User: What chemical problem does this site on the BON domain-containing protein from Thalassoglobus pose for a nanobody?

Reply: The binder has to cover a greasy helical face while satisfying the charged and polar groups around it, including those on neighboring strands. All structures and binding effects here are computed rather than measured, and may be mistaken.

User: These are the sequences, numbered sequentially rather than by an antibody scheme.

Target: MEFTNQVTAQKETAAMIAFGRLFDLERKINAKTSGRIKELQVESTGDSIIISGSTTTYYSKQLATQLTLDEFGELILENEIDVS

Starting nanobody: QVQLVESGGGPVEAGGSLRLSCAASGRTVGDYVLAWFRQAPGKEREFLSVLSLSSGITSIADSVKGRFTMSRDPAKITVYLQMNGLKPEDTAVYYCAAADYSALYSPLSRRSIDDWGQGTQVTVSS

Modelled complex:
């Protein structure tokens, strides 16, 4: 019982921290790319980070990639940003 | 679905304090996490804090850690944001937001926010 409660609380605490970090990353990407990635979304699946949206420059996609890896370097990045 | 009503905003002098309230209601409100965000003029919404209604566990953004604290009233479905040492750059509309607890165990994104309050204005003068 005690082990289960402690593990659950630790898992929930980690998820709550990740909740905030995800929104902070999204805000940082928008700021650093000057809003050039339209429909930007950052999504965490636990094992992966998925970033998506559309932009007209490869530079913006690369910058978003780097910022994501800097924040969540332990996760697998799935980069779904479209450059058109 | 959760209904959210913020209150407690207003003018305050720099260095002062305010306590914001968010009253939540709805059928399964106990299964939600509640969060505070703010939006300054011309800027994007900024995450500030999140609290689980089921466990009371909180997380605070580094940018306001040490000045802001989030808490709840267990007798009511109300969460608070205590803001101390306020600065002019804290001037913003402050929003309460709700996400289902499943967001902690499923893909997490801004789409995980189910509901937003209408916001309360905080204006910090020098």
């Amino acid at each position: 019982m005690e082990f289960t409660n402690q593990v659950t609380a630790q898992k929930e605490t980690a998820a709550m921290i990740a909740f905030g970090r995800l929104f902070d990353l999204e805000r940082k990407i928008n700021a650093k790319t000057s809003g050039r990635i339209k429909e930007l979304q950052v999504e965490s699946t636990g094992d992966s980070i998925i970033i998506s949206g559309s932009t007209t420059t490869y530079y913006s996609k690369q910058l978003a990639t780097q910022l994501t890896l800097d924040e969540f370097g332990e996760l697998i990045l799935e980069n779904e940003i479209d450059v058109s | 679905q959760v209904q959210l009503v913020e209150s407690g905003g207003g003018p305050v002098e720099a260095g002062g304090s305010l306590r914001l309230s968010c009253a939540a209601s709805g059928r399964t409100v106990g299964d939600y996490v509640l969060a505070w965000f703010r939006q300054a003029p011309g800027k994007e919404r900024e995450f500030l804090s999140v609290l689980s209604l089921s466990s009371g566990i909180t997380s605070i953004a580094d940018s306001v850690k040490g000045r802001f604290t989030m808490s709840r009233d267990p007798a009511k479905i109300t969460v608070y944001l205590q803001m101390n040492g306020l600065k002019p750059e804290d001037t913003a509309v402050y929003y309460c937001a709700a996400a289902d607890y499943s967001a902690l165990y499923s893909p997490l994104s801004r789409r995980s926010i189910d509901d937003w309050g209408q916001g309360t204005q905080v204006t910090v003068s020098s």

Each variant carries swaps in the parent, the best nanobody so far. What does Leu51Ile in CDR2 do?

Reply: Predicted binding is about the same, so the parent stays. Either side chain only grazes target Met16, which probably leaves little to gain from different branching.

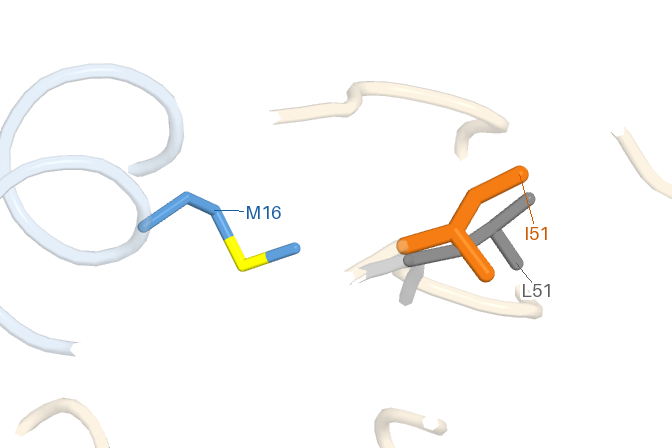
Leu51Ile beside target Met16, with the old side chain gray, the new one orange and target residues blue. These views use one predicted model apiece and draw its polar contacts as dashes; some don't hold up in repeat predictions, and the text doesn't count them.

User: What about Ala99Leu + Leu108Met + Ser109Glu + Arg111Ile in CDR3?

Reply: This is a far poorer predicted binder. The pose shifts, and although Leu99 and Ile111 reach target Phe19, position 108 loses its backbone hydrogen bond to target Ser44. Also gone are binder Arg111's hydrogen bond to target Gln41 and binder Arg110's salt bridge to target Glu26. No one swap can be blamed.

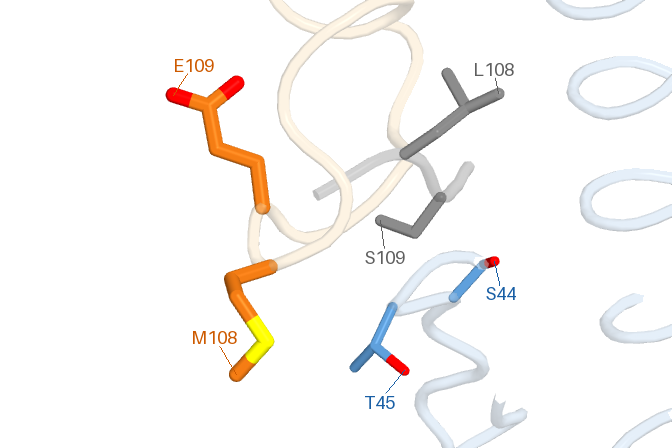
Leu108Met + Ser109Glu near target Ser44 and Thr45, with the old binder laid onto the new pose.

User: And Ser55Tyr in CDR2?

Reply: It makes a poorer predicted binder. Serine hydrogen-bonds to target Glu12, whereas tyrosine merely rests against Glu12 and Thr8. A small hydroxyl side chain seems to suit that carboxylate better.

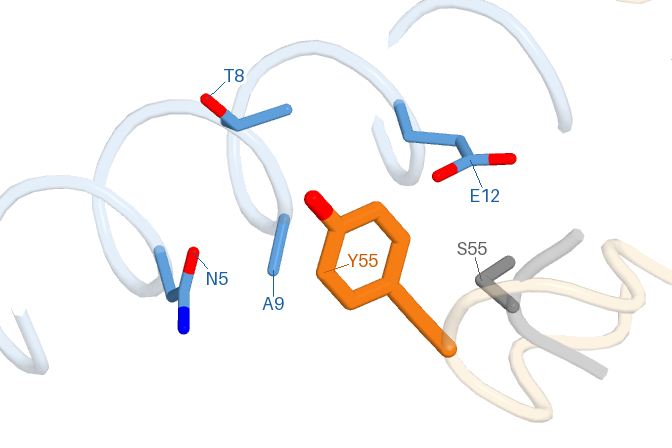
Ser55Tyr with target Asn5, Thr8, Ala9 and Glu12.

User: How does Ser109Ile fare?

Reply: The variant is a poorer predicted binder. Serine lies against target Glu43, but isoleucine turns to target Phe19, Leu22 and Phe23, while binder Leu108 loses Phe19 and Leu22. The new hydrophobic group apparently displaces an existing one.

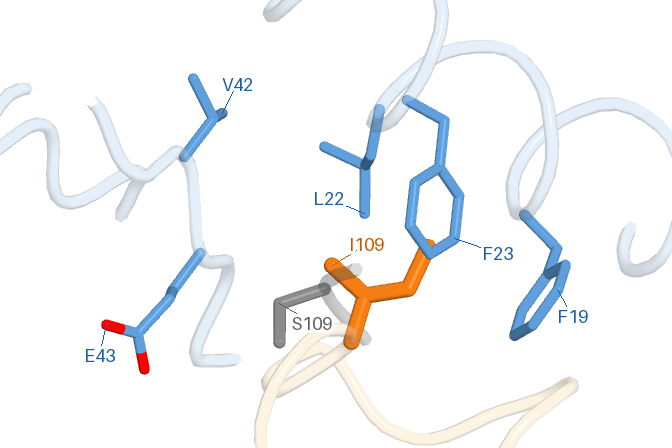
Ser109Ile with target Phe19, Leu22, Phe23, Val42 and Glu43.

User: What comes of Gly30Arg + Ile57Val + Tyr105Phe + Ser106Thr?

Reply: Predicted binding hardly moves, and the parent stands. In CDR2, Val57 keeps target Glu12 and Thr13 but loses Ala9, while CDR3's Phe105 touches target Lys11 more lightly than tyrosine. Position 30 stays off the target, and 106 remains marginal.

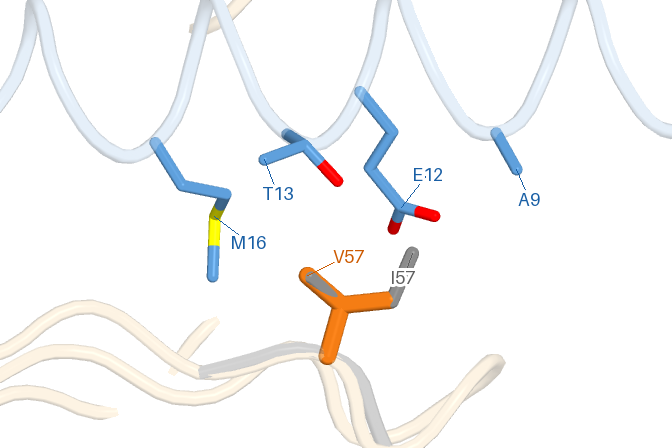
Ile57Val with target Ala9, Glu12, Thr13 and Met16.

User: What does Ala35Trp in CDR1 do?

Reply: A poorer predicted binder results. Tryptophan presses against target Phe19, which alanine only brushes, but binder Phe47 and Val50 lose their hold on that ring. The indole probably crowds them out.

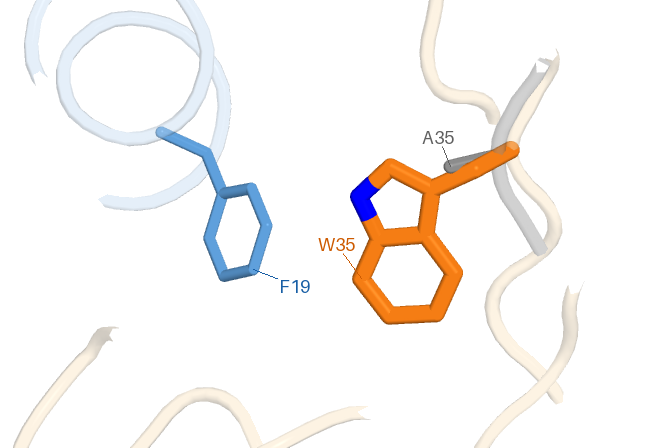
Ala35Trp beside target Phe19.

User: And Val50Leu + Ser55Thr + Ile57Trp + Arg110Lys?

Reply: That gives a much poorer predicted binder, with no reliable placement on the target. In the parent, Val50 covers target Met16 and Phe19, Ser55 and Ile57 meet target Glu12, and Arg110 pairs with target Glu26. Added CDR2 bulk or the lost guanidinium could be responsible.

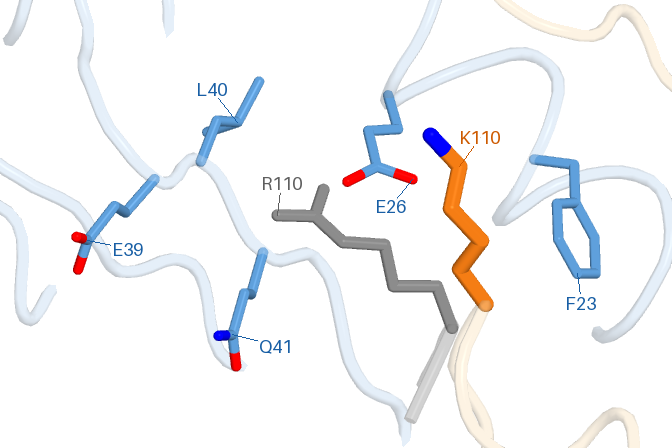
Arg110Lys with target Phe23, Glu26, Glu39, Leu40 and Gln41.

User: What about Leu104His in CDR3?

Reply: The prediction is essentially level, so the swap is not kept. Histidine gives up leucine's contacts with target Ala15 and Met16, but binder Tyr101 picks up Ala15, perhaps compensating.

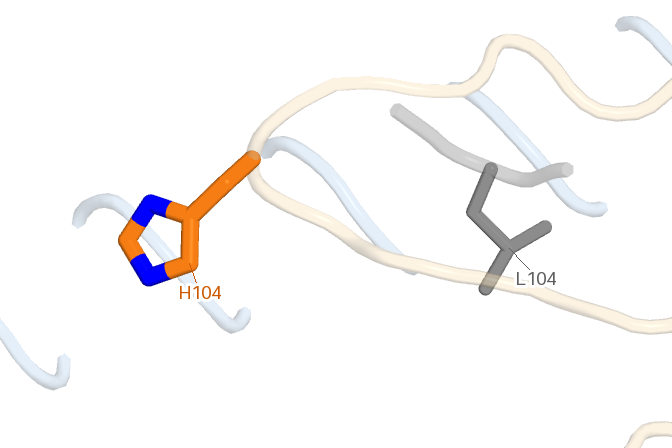
Leu104His, with the old binder laid onto the new pose and no target residue near enough to draw.

User: How does Val33Leu + Leu51Asp + Arg110Tyr + Arg111Asn do?

Reply: It is a poorer predicted binder. Tyr110 still meets target Phe23 but cannot form arginine's salt bridge to Glu26, and Asn111 loses the hydrogen bond to target Gln41. Positions 33 and 51 stay peripheral, so the lost arginines are plausible, though unproven, causes.

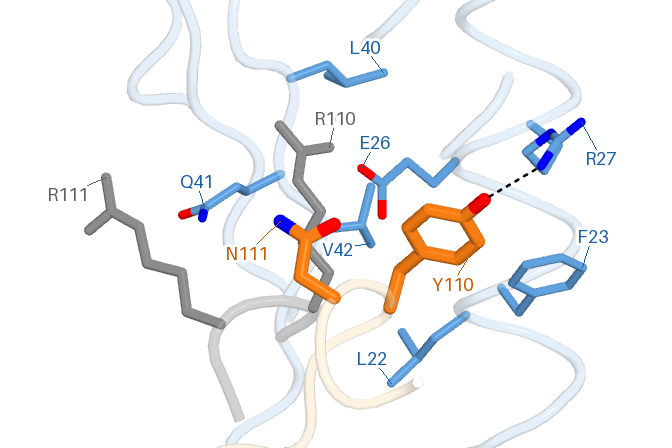
Arg110Tyr + Arg111Asn with target Leu22, Phe23, Glu26, Arg27, Leu40, Gln41 and Val42.

User: And Ser54Gly in CDR2?

Reply: There is no real change in predicted binding, or any change of parent. This serine only skims target Glu12, so glycine's lack of contact seems to cost little.

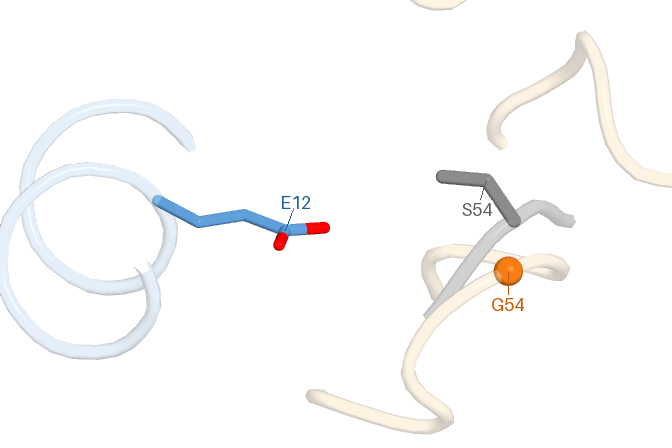
Ser54Gly near target Glu12.

User: What happens with Val29Ile + Ile57Val + Tyr105Phe + Pro107Gly?

Reply: The variant is a comparable predicted binder, and the parent stays. Val57 and Gly107 loosen their contacts with the target helix and Glu43, respectively, while Phe105 lies against target Lys11 and Glu12. Position 29 makes no lasting contact.

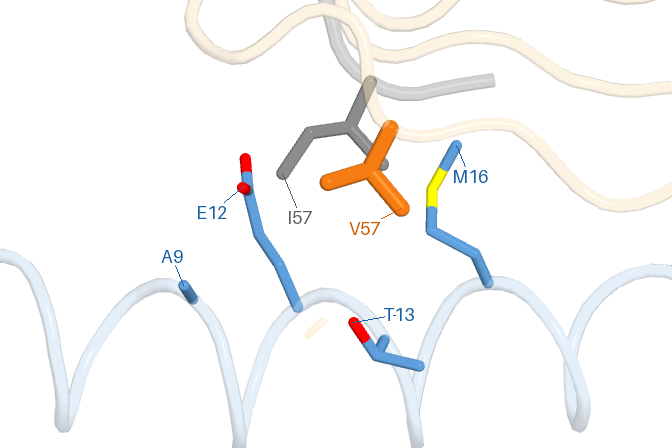
Ile57Val with target Ala9, Glu12, Thr13 and Met16.

User: What does Pro107Arg in CDR3 do?

Reply: It yields a better predicted binder and becomes the parent. Proline simply rests against target Glu43, whereas arginine forms a salt bridge with it. Matching that negative charge is the likely benefit.

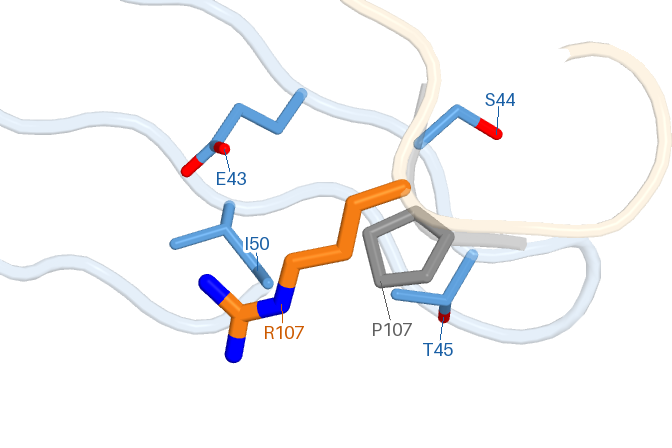
Pro107Arg with target Glu43, Ser44, Thr45 and Ile50.

User: And Val33Ala in CDR1?

Reply: This one is a poorer predicted binder than the Arg107 parent. Valine lightly touches target Met16 and Phe19, and alanine reaches only Met16. So small a contact change does not clearly explain the result.

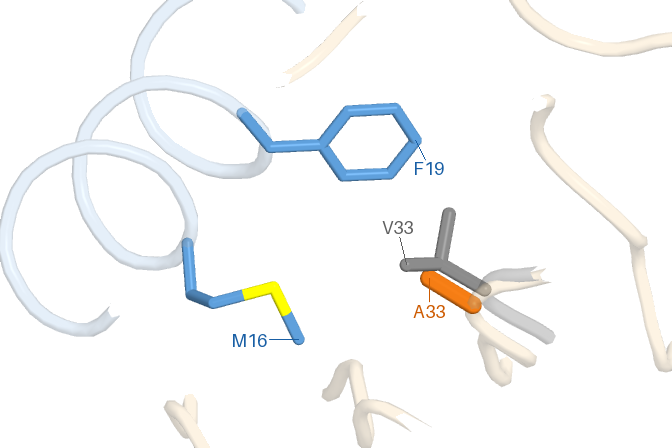
Val33Ala with target Met16 and Phe19.

User: What about Ser106Asn + Leu108Met + Ser109Ala + Arg110Phe?

Reply: Together they make a poorer predicted binder. Met108 and Phe110 both contact target Phe19, but the backbone hydrogen bond to target Ser44 and the salt bridge to Glu26 disappear. Asn106 reaches target Thr8, and Ala109 eases off Glu43. The new nonpolar contacts seemingly cannot replace the polar ones.

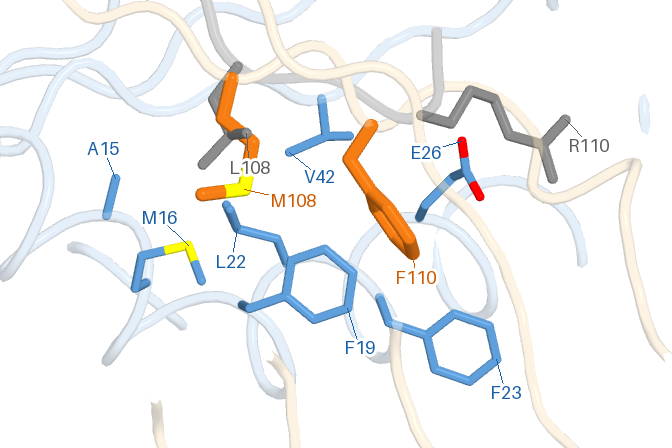
Leu108Met + Arg110Phe with target Ala15, Met16, Phe19, Leu22, Phe23, Glu26 and Val42.

User: How does Val50Thr + Ser55Val + Tyr101Met + Leu108Asn fare?

Reply: It is a far poorer predicted binder, and no trustworthy complex emerges. Polar side chains replace Val50 and Leu108, which cover target Phe19, while nonpolar ones replace Ser55 and Tyr101, which hydrogen-bond to target Glu12. Either mismatch could matter.

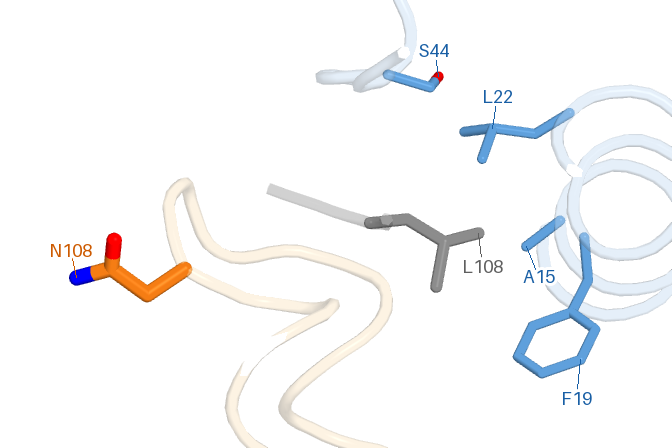
Leu108Asn with target Ala15, Phe19, Leu22 and Ser44, the variant laid onto the parent's pose.

User: And Ser54His + Ser59Val + Tyr101Asn + Leu104Tyr?

Reply: The outcome is a much poorer predicted binder. Asn101 loses tyrosine's hydrogen bond to target Glu12, and framework Glu44 lets go of target Asn30. Tyr104 adds a hydrogen bond to the backbone of target Met16, while His54 and Val59 keep their predecessors' contacts. Losing Tyr101 may matter, but that swap is not isolated.

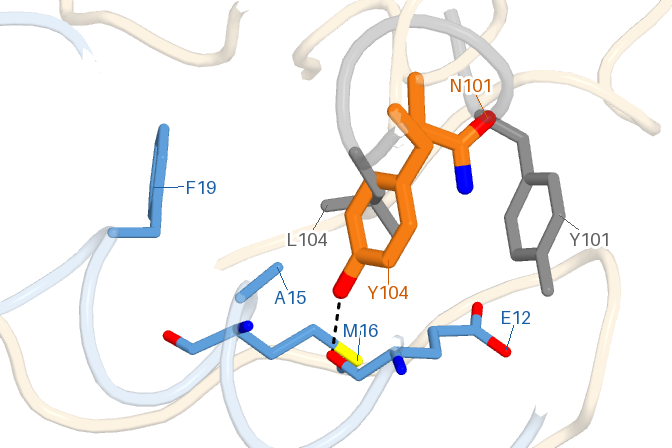
Leu104Tyr + Tyr101Asn with target Glu12, Ala15, Met16 and Phe19.

User: What comes of Ser52Thr + Ala99Pro + Tyr101Trp + Arg111Ile?

Reply: A far poorer predicted binder comes out, with no dependable binding geometry. The swaps alter two hydrogen-bond donors to target Glu12, Ser52 and Tyr101, and remove one to target Gln41, Arg111. Proline might also distort CDR3, but these effects cannot be separated.

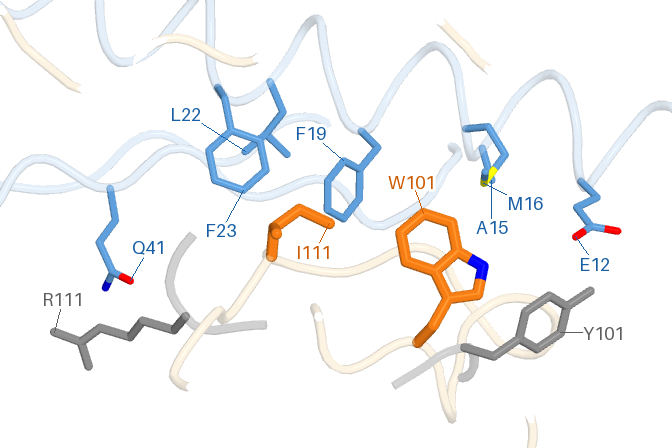
Tyr101Trp + Arg111Ile with target Glu12, Ala15, Met16, Phe19, Leu22, Phe23 and Gln41, the variant laid onto the parent's pose.

User: What about Thr28Asn + Gly30Leu + Ala99Leu + Tyr105Phe?

Reply: This is a better predicted binder, and all four swaps carry forward. Leu99 settles against target Phe19, joined by binder Phe37 and Ile113, and Phe105 sits more firmly on target Lys11 and Glu12. Positions 28 and 30 stay off the target. Fuller burial of Phe19 may help, but no swap earns sole credit, and Ala99Leu also appears in a much poorer combination.

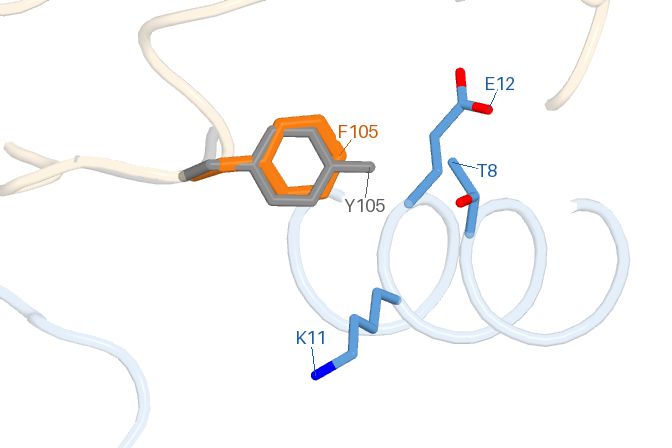
Tyr105Phe with target Thr8, Lys11 and Glu12.

User: Which design is best overall?

Reply: The one carrying Thr28Asn + Gly30Leu + Ala99Leu + Tyr105Phe + Pro107Arg. It is a far better predicted binder than the start, though confidence in its modelled interface is only moderate.

Final nanobody: QVQLVESGGGPVEAGGSLRLSCAASGRNVLDYVLAWFRQAPGKEREFLSVLSLSSGITSIADSVKGRFTMSRDPAKITVYLQMNGLKPEDTAVYYCAALDYSALFSRLSRRSIDDWGQGTQVTVSS

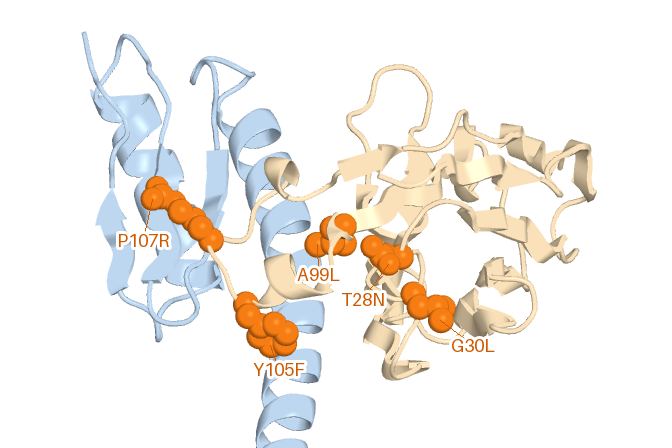
The whole final complex, with the target pale blue, the binder pale orange and side chains that differ from the start as orange spheres.

User: What does this target want from a binder?

Reply: The predictions favor a fitted hydrophobic center with polar partners around it. Binder Phe37, Phe47, Val50, Leu99, Leu108 and Ile113 cover target Met16, Phe19, Leu22 and Phe23, with Leu108 also bonding backbone to backbone with target Ser44. Target Glu12 takes hydroxyls from binder Ser52, Ser55 and Tyr101. Arginines at binder 107, 110 and 111 meet target Glu43, Glu26 and Gln41, respectively, although only Arg107 is tested alone.

The predictions disfavor tryptophan at binder 35, tyrosine at 55, isoleucine at 109 and alanine at 33, while 51, 54 and 104 tolerate the single swaps tried. Above all, they argue against adding nonpolar contact at the expense of existing packing, hydrogen bonds or salt bridges.